Substitutions in a Nanobody Facing the Ribonuclease VapC from the DPANN Group

The target is ribonuclease VapC, and its sequence, possibly one domain of the full protein, reads: MILLDTDIFIDHLRNVKSALDFFESLQQRDDVFFSAITEAELIAGSENNDPEKKEVLLHFLFCWNKIEVTNPIAVLAGDLKRKYNFLLPDAIIAATALHNNMEILTRNLKDFKKIKGLIVKAPY

The binder is a nanobody, numbered sequentially along the chain shown rather than by an antibody scheme, and it began as: QVQLVESGGGLVQPGGSLRLSCAASGFIFTYYVMNWYRQVPGQGLEWVTSIRNNGNTQYADSVKGRFTVSRDNPKSTVSLQMNSLKPEDTGVYYCMANGRDINAPRHWGQGTQVTVSS

Modelled complex:
């Protein structure tokens, strides 16, 4: 089970070649997840003032498994933010992965690798 | 070349049922989310339902409990069972396919007319 960090989706939206190739490799997988906080971060982009672009993004995200920010995940995210001095979205993503025994795929290996018990990989 | 062809539209009385079908070709069907949209007279294009390759579904609130989407991956078809039809369900129903590449074009069918009238 893998959890995609927000930066991987942003690279895809920006047509970064390695991200395009990575997402192509995921076509047959059903165990690819993202946090609801990632959806919030992506929707916050100013391009989503256009209702059609927002709808396209939401349909694209429906291709993957969303994990809600539950009460246990929120508490753990608070602890991680305090302990490792993360931005709150990153702390939520880390907490989601720990709570659900998932690997995180991210370009930000340095920050996430500090967390004991977390499996972190770069997808490209 | 990509094609989506809807069928099964028609005239039905309020409270009646219809089953729409959409036949897909020209792409790897299991890579795509399949969607139904409708163009209701006097309104814009409205999303109705979506179904993933694994069968997971979403429905607009206006059709929940009355409409059921399904797909047959070996046959590359998606279907919409519409029960308890109302006059406000009248419109042209479109099949749409979107993939796991947000930058790739979405594929649209030609539409099939559904008319709910006494």
């Amino acid at each position: 089970m893998i959890l995609l960090d927000t930066d991987i989706f942003i690279d895809h939206l920006r047509n970064v070649k390695s991200a395009l190739d990575f997402f192509e490799s995921l076509q047959q997988r059903d165990d690819v997840f993202f946090s609801a906080i990632t959806e919030a971060e992506l929707i916050a982009g100013s391009e989503n003032n256009d209702p059609e672009k927002k709808e396209v993004l939401l349909h694209f995200l429906f291709c993957w498994n969303k994990i809600e920010v539950t009460n246990p995940i929120a508490v753990l995210a608070g602890d991680l933010k305090r302990k490792y001095n993360f931005l709150l979205p990153d702390a939520i993503i880390a907490a989601t992965a720990l709570h659900n025994n998932m690997e995180i795929l991210t370009r930000n290996l340095k920050d996430f690798k500090k967390i004991k018990g977390l499996i972190v990989k770069a997808p490209y | 070349q990509v094609q989506l062809v809807e069928s099964g539209g028609g005239l039905v009385q309020p409270g009646g049922s219809l089953r729409l079908s959409c036949a897909a070709s020209g792409f790897i069907f299991t890579y795509y989310v399949m969607n139904w949209y409708r163009q209701v007279p006097g309104q814009g294009l409205e999303w109705v339902t979506s179904i993933r390759n694994n069968g997971n579904t979403q429905y607009a609130d206006s059709v929940k409990g009355r409409f059921t989407v399904s797909r047959d991956n070996p046959k590359s078809t998606v279907s919409l069972q519409m029960n308890s039809l109302k006059p406000e369900d009248t419109g042209v129903y479109y099949c749409m396919a979107n993939g796991r590449d947000i930058n790739a074009p979405r594929h649209w069918g030609q539409g099939t007319q559904v008319t709910v009238s006494s």

Every structure and every effect on binding described here was computed, not measured at the bench. VapC proteins are typically the toxin half of a toxin–antitoxin pair. The nanobody sat on a helical face of the target. Target residues Leu13, Leu20, Phe23, Val56, Phe60 and Phe62 offered greasy surface, with His12, His59 and Cys63 among them. Around these lay polar and acidic groups: Glu24, Gln27, Gln28, Asp30, Glu55 and Asn65. In the starting model, binder CDR3 covered much of the site, while CDR1 and CDR2 reached Gln27, Gln28, Asp30, Phe62 and Cys63. Each mutant below was compared with the template, meaning the best design up to that point.

The first mutant carried Asp101→Glu/Asn103→Met, both in CDR3. Asp101 had only grazed target His12 and Phe60, while Asn103 hydrogen-bonded to target Asn15. This mutant was predicted to underperform the template, which was kept. Glu101 came close to target Glu24, and Met103 made only slight contact with Asn15. Repulsion between the two acids may have contributed, but the paired substitutions cannot be separated.

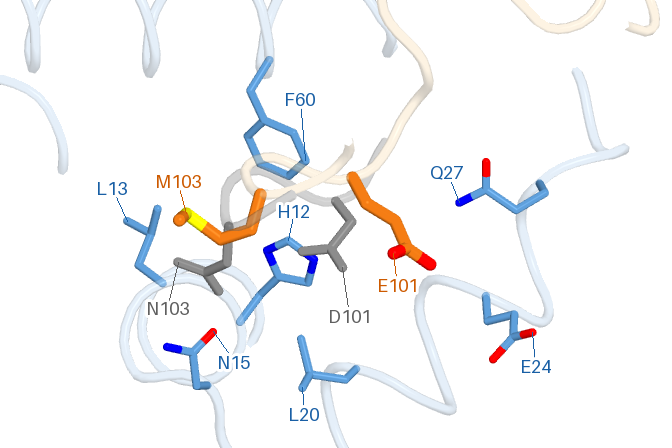
Asp101→Glu/Asn103→Met beside target residues His12, Asn15, Glu24 and Phe60, with the old side chains gray, the new ones orange and the target's residues blue. Dashes in these pictures mark polar contacts in a single prediction; only those that persist from model to model count as bonds in the text.

The next substitution was Asn98→Phe, also in CDR3. The asparagine side chain had hydrogen-bonded to the backbone of target His59. Predicted engagement of the target persisted about unchanged, so the template stayed. Phe98 lay against target Val56, His59, Phe60 and Cys63, but the old hydrogen bond was gone, as was contact between binder Trp47 and His59. The aromatic packing gained probably offset what was lost.

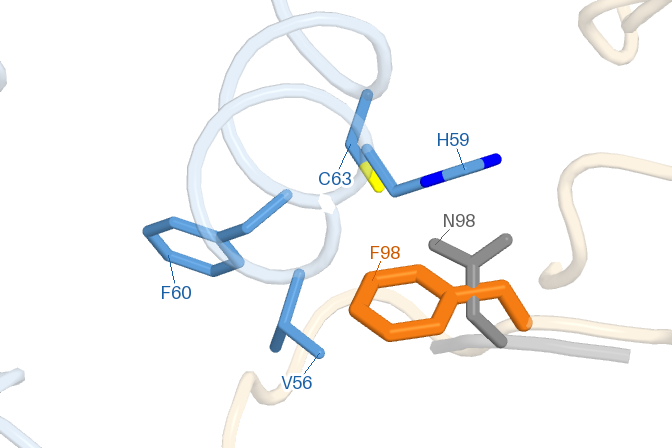
Asn98→Phe beside target residues Val56, His59, Phe60 and Cys63.

Asp101→Leu/Asn103→Phe returned to two CDR3 positions, where Asp101 made slight contacts and Asn103 bonded to target Asn15. Predicted affinity improved, and this mutant became the template. Leu101 nestled against target His12, Leu20, Phe23 and Glu24, and Phe103 covered Leu13 and Asn15. Nonpolar side chains likely suited this greasy stretch better, though the two were not tested apart.

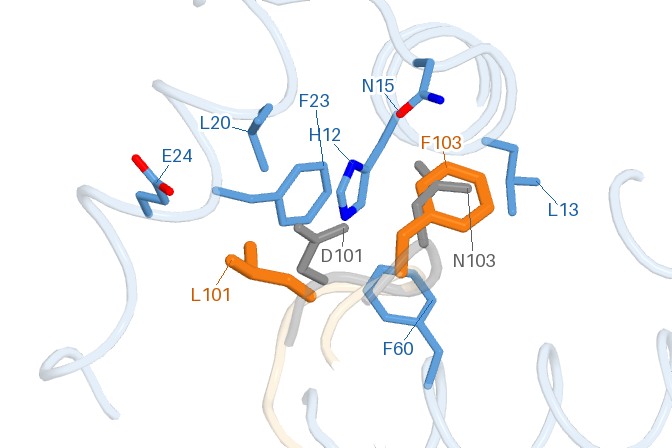
Asp101→Leu/Asn103→Phe beside target residues His12, Leu13, Asn15, Leu20, Phe23 and Glu24.

Next came Tyr31→Arg/Asn56→Lys/Arg100→Lys/Phe103→Tyr, spanning all three CDRs. Tyr31 bonded to target Gln28, Asn56 brushed Phe62, Arg100 bonded to the backbone of Gln27, Arg29 and Cys63, and Phe103 covered Leu13 and Asn15. Think of this set as a neutral edit by prediction; the template did not change. Arg31 made only faint contacts, Lys56 rested on Phe62, Lys100 kept just the Gln27 backbone bond, and Tyr103 added one to the backbone of Leu13. Gains and losses may have cancelled.

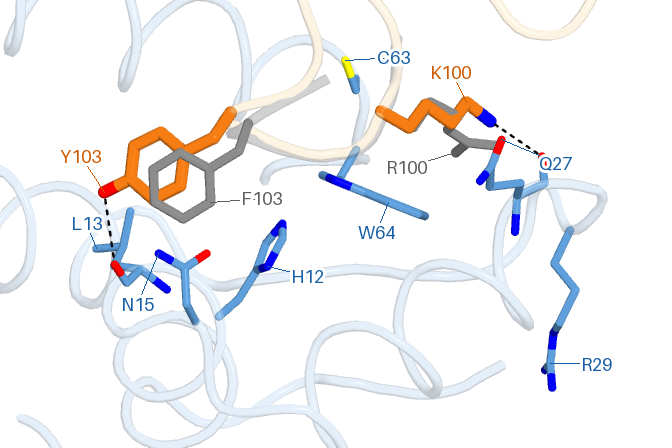
Arg100→Lys/Phe103→Tyr beside target residues Leu13, Asn15, Gln27, Arg29, Cys63 and Trp64.

The following mutant combined Val33→Tyr in CDR1 with Arg100→Ala in CDR3. Val33 had packed against target Phe62 and Cys63, and Arg100 held its three backbone bonds. The pair was predicted to bind less well than the template, which stood. Tyr33 bonded to the backbone of Cys63 but left Phe62, while Ala100 touched only Gln27 and Trp64. Alanine's side chain cannot hydrogen-bond, a plausible part of the loss, although Tyr33 may share the blame.

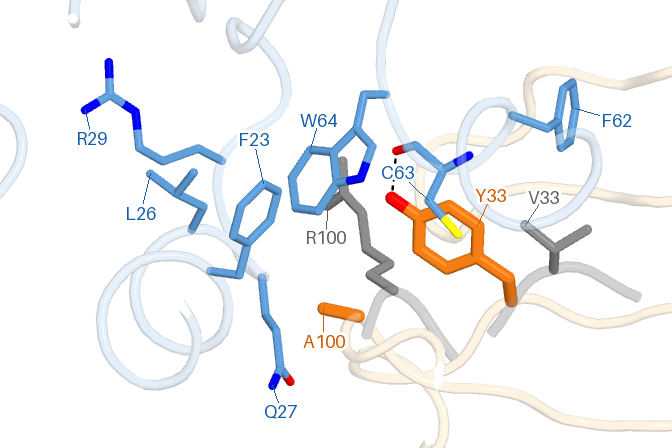
Val33→Tyr/Arg100→Ala beside target residues Gln27, Arg29, Phe62, Cys63 and Trp64.

Ile102→Arg tested the center of CDR3. Ile102 had packed among target His12, Leu13, Val56 and Phe60, with its backbone bonded to His12. Predicted engagement waned, and the template was retained. Arg102 kept only Leu13 and Phe60, and the bond between binder Asn35 and target His59 also disappeared. A positive charge was probably a poor fit for a largely nonpolar pocket.

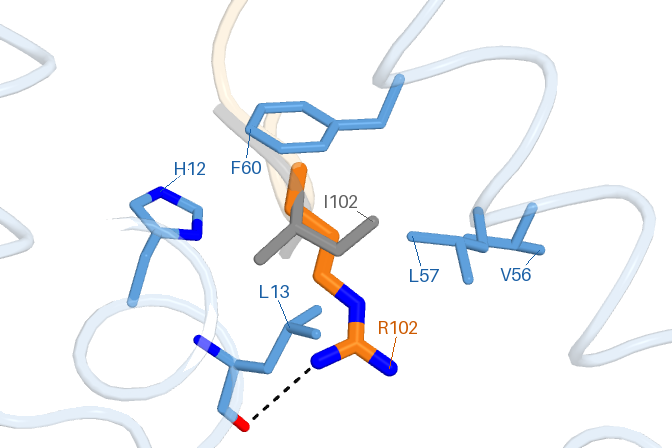
Ile102→Arg beside target residues His12, Leu13, Val56, Leu57 and Phe60.

Val33→Glu then revisited CDR1, where the valine lay against target Phe62 and Cys63. Predicted affinity was reduced, leaving the template in place. Glu33 hydrogen-bonded to target His59 and still touched Phe62, but lost Cys63. The new bond evidently did not compensate in the model, perhaps because a charged group sat against the aromatic Phe62.

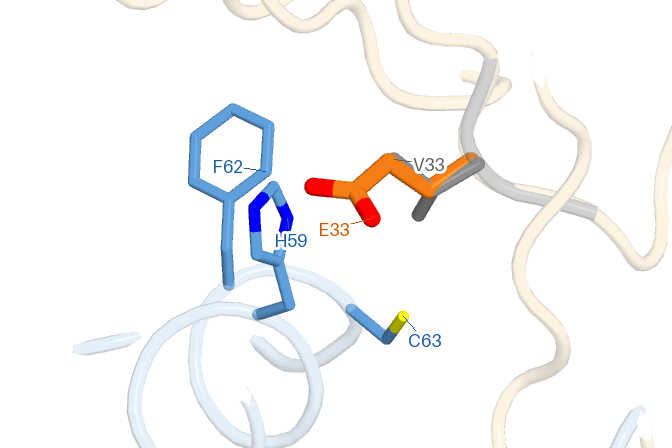
Val33→Glu beside target residues His59, Phe62 and Cys63.

Arg52→Thr/Arg100→Val altered CDR2 and CDR3 together. Arg52 had packed on target Phe62 and Cys63 and bonded to Asn65; Arg100 again held the backbone of Gln27, Arg29 and Cys63. The computed verdict was a downgrade to binding, and the template carried on. Thr52 kept only Phe62, and Val100 only Gln27 and Trp64. Both replacements gave up side-chain hydrogen bonds, a likely but shared cause.

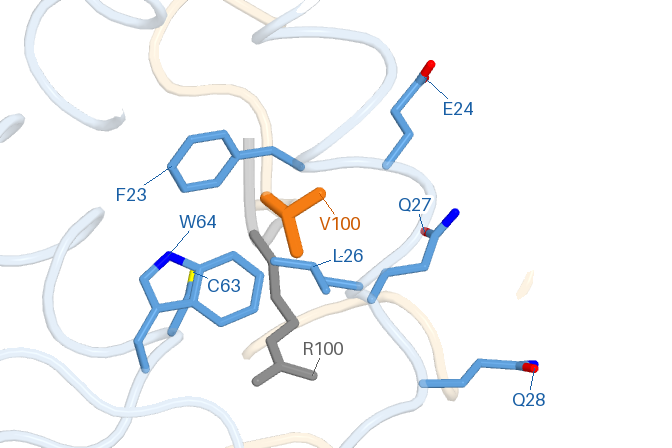
Arg100→Val beside target residues Gln27, Gln28, Cys63 and Trp64.

Four substitutions came next: Arg52→Asn/Asn54→Gly in CDR2 and Asn98→Phe/Arg100→Lys in CDR3. Arg52 and Arg100 made the contacts just described, Asn54 skimmed target Asn65, and Asn98 now only grazed His59 and Cys63. The mutant was predicted to outperform the template and replaced it. Asn52 bonded to the backbone of target Phe62, Gly54 made no lasting contact, Phe98 covered Val56, His59 and Phe60, and Lys100 kept its bonds to the backbone of Gln27 and Arg29. Added aromatic packing with polar anchors retained may explain the gain, but no single substitution can claim it.

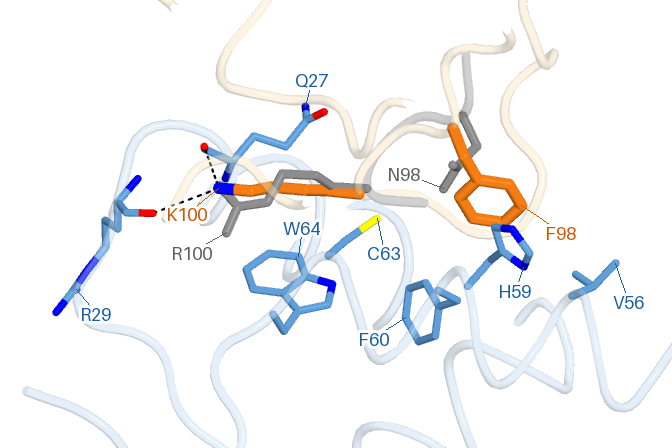
Asn98→Phe/Arg100→Lys beside target residues Gln27, Arg29, Val56, His59, Phe60 and Trp64.

From this new template, one mutant carried Gln58→Asn/Lys100→Phe/Leu101→Phe/Phe103→Ser. Gln58 lay on target Phe62, Lys100 bonded to the backbone of Gln27 and Arg29, Leu101 touched His12, Phe23, Glu24 and Gln27, and Phe103 covered Leu13, Asn15 and Leu20. Predicted engagement fell sharply, so the template remained. Asn58 still met Phe62, but Phe100 made no hydrogen bonds, Phe101 reached only Leu20 and Glu24, and Ser103 touched nothing steadily. Lost polar anchoring and lost greasy cover are both plausible causes.

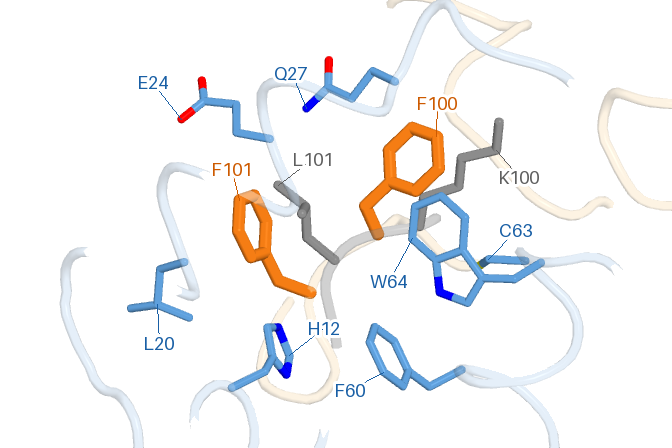
Lys100→Phe/Leu101→Phe beside target residues His12, Leu20, Glu24, Gln27, Cys63 and Trp64.

Tyr31→Gly was made alone in CDR1, where the tyrosine packed against target Gln27 and Gln28. Predicted affinity was greatly reduced, and the template was unchanged. Gly31 had no steady contact with the target, and the bond from binder Asn35 to target His59 vanished too. Losing the broad aromatic side chain probably uncovered this edge of the site.

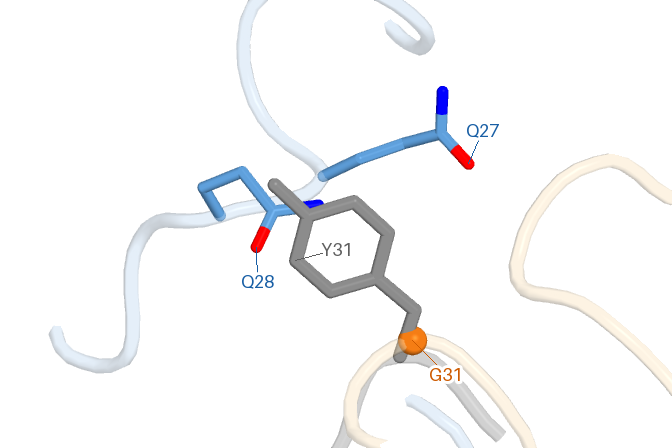
Tyr31→Gly beside target residues Gln27 and Gln28.

Tyr31→Gly then reappeared with Thr57→His/Gln58→Ser/Phe103→Tyr. Tyr31 packed on target Gln27 and Gln28, Thr57 brushed Phe62, Gln58 lay on Phe62, and Phe103 covered Leu13, Asn15 and Leu20. This set was, by prediction, a severe downgrade, and the template held. Gly31, His57 and Ser58 made only fleeting contacts, and Tyr103 kept Asn15 alone. Tyr31→Gly had been strongly unfavorable by itself, so it likely contributed; the other three remain unresolved.

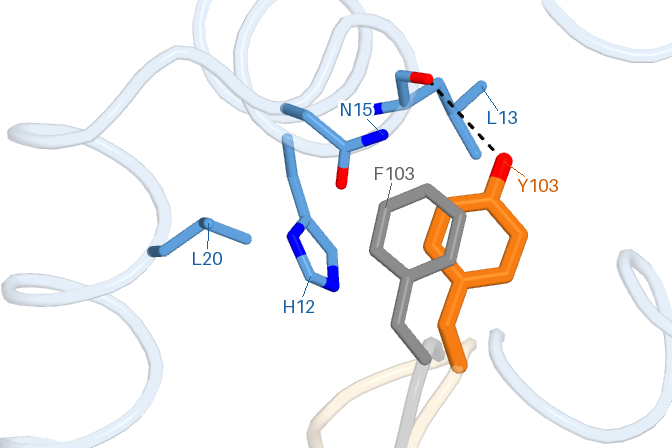
Phe103→Tyr beside target residues His12, Leu13, Asn15 and Leu20.

Val33→Ala trimmed the CDR1 side chain that touched target Phe62 and Cys63. The mutant was predicted to outperform the template and took its place. Ala33 kept Cys63 but not Phe62, while binder Phe103 shifted from target Leu13 to His12. The contact list does not account for the gain; relief of crowding by a smaller side chain is one possibility.

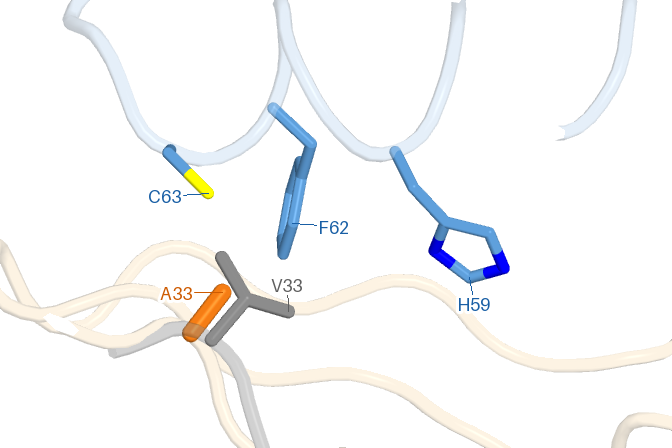
Val33→Ala beside target residues His59, Phe62 and Cys63.

Gly99→Phe placed an aromatic ring in CDR3 where glycine had merely grazed target Cys63. Predicted engagement dropped steeply, and the template was kept. Phe99 packed against target Gln27, but binder Leu101 lost its own contact there and the Asn35 bond to His59 disappeared. The added bulk probably pushed neighboring residues out of place.

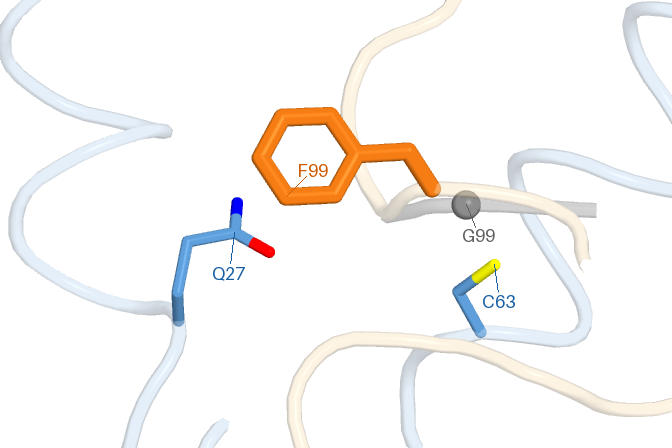
Gly99→Phe beside target residues Gln27 and Cys63.

Arg106→Met followed, at a CDR3 position where the arginine only skimmed target Val56. Predicted affinity was about unchanged, and the template was not replaced. Met106 touched Val56 just as lightly. With so little contact before or after, a small effect is unsurprising.

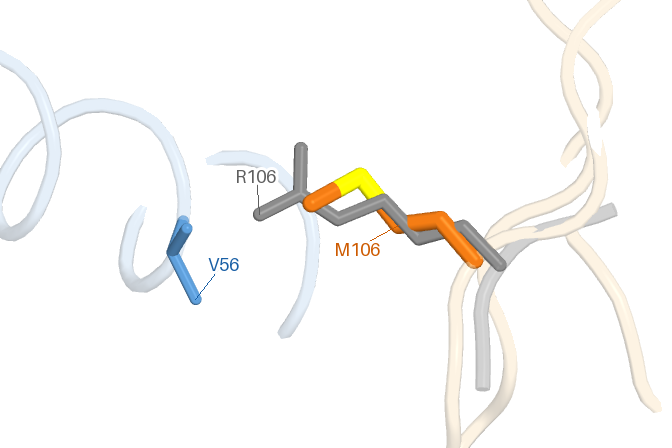
Arg106→Met beside target residue Val56.

Lys100→Arg/Phe103→Gly changed two CDR3 residues. Lys100 bonded to the backbone of target Gln27 and Arg29, and Phe103 packed on His12 and Asn15. The pair was computed to be a large downgrade, so the template survived. Arg100 kept those bonds and added one to the backbone of Cys63, whereas Gly103 made no steady contact. The missing aromatic ring is the likelier culprit, though it was not isolated.

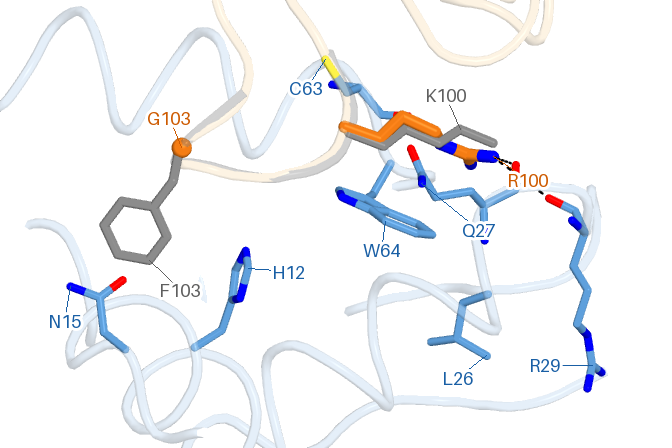
Lys100→Arg/Phe103→Gly beside target residues His12, Asn15, Gln27, Arg29, Cys63 and Trp64.

The last mutant was Ser50→Leu in CDR2, where the serine lay against target Phe62. It was predicted to fall far below the template, which therefore stood. Leu50 still touched Phe62, but binder Asn35 lost its bond to target His59, and binder Tyr37 lost its bonds to Glu55 and His59. The larger side chain probably disturbed this polar network.

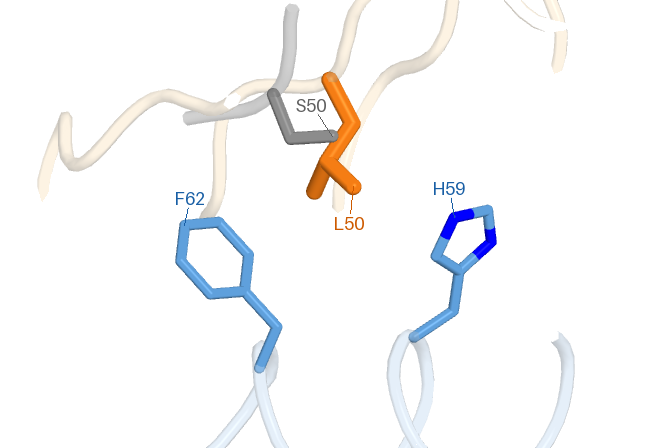
Ser50→Leu beside target residues His59 and Phe62.

The best design was therefore the Val33→Ala mutant, which also carried the earlier accepted substitutions at positions 52, 54, 98, 100, 101 and 103. It was predicted to bind far better than the starting nanobody, and its sequence is: QVQLVESGGGLVQPGGSLRLSCAASGFIFTYYAMNWYRQVPGQGLEWVTSINNGGNTQYADSVKGRFTVSRDNPKSTVSLQMNSLKPEDTGVYYCMAFGKLIFAPRHWGQGTQVTVSS

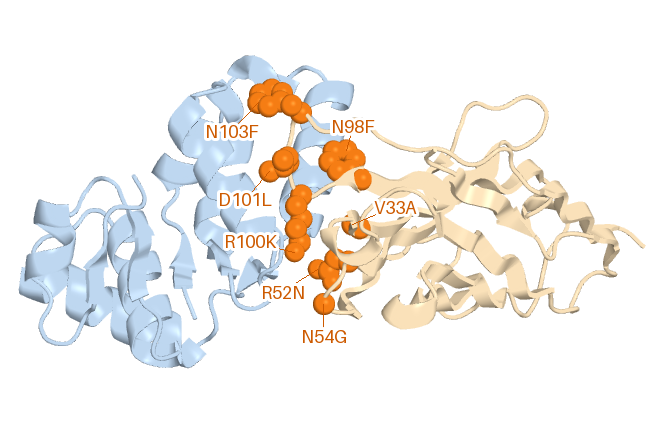
The whole final complex, with the target pale blue, the binder pale orange and the side chains that differ from the start shown as orange spheres.

What does this target want from a binder? The predictions favor a greasy CDR3 ridge: leucine at 101 against target His12, Phe23 and Glu24, isoleucine at 102 against His12, Leu13 and Phe60, and phenylalanine at 103 near His12 and Asn15. Arginine at 102 was unfavorable alone. Mutants with glutamate at 101, or with serine or glycine at 103, also fared worse, but always alongside other changes. Phenylalanine at 98 was neutral alone and part of a favorable set later.

Position 100 appears to need a long, basic side chain that bonds to the backbone of target Gln27 and Arg29. Lysine and arginine both managed this, while alanine, valine and phenylalanine appeared only in weaker combinations. At 52, asparagine served within a favorable set by bonding to the backbone of Phe62.

Around this core, the predictions favor keeping Tyr31 over glycine, a small residue at 33, serine at 50 and glycine at 99. Arginine at 31 was tolerated within a neutral set, so tyrosine may not be the only option. Avoid charge at 33, and added bulk at 33, 50 or 99, with the caveat that tyrosine at 33 was never tested alone. Position 106 matters little by these predictions, which leaves it freer for other design needs.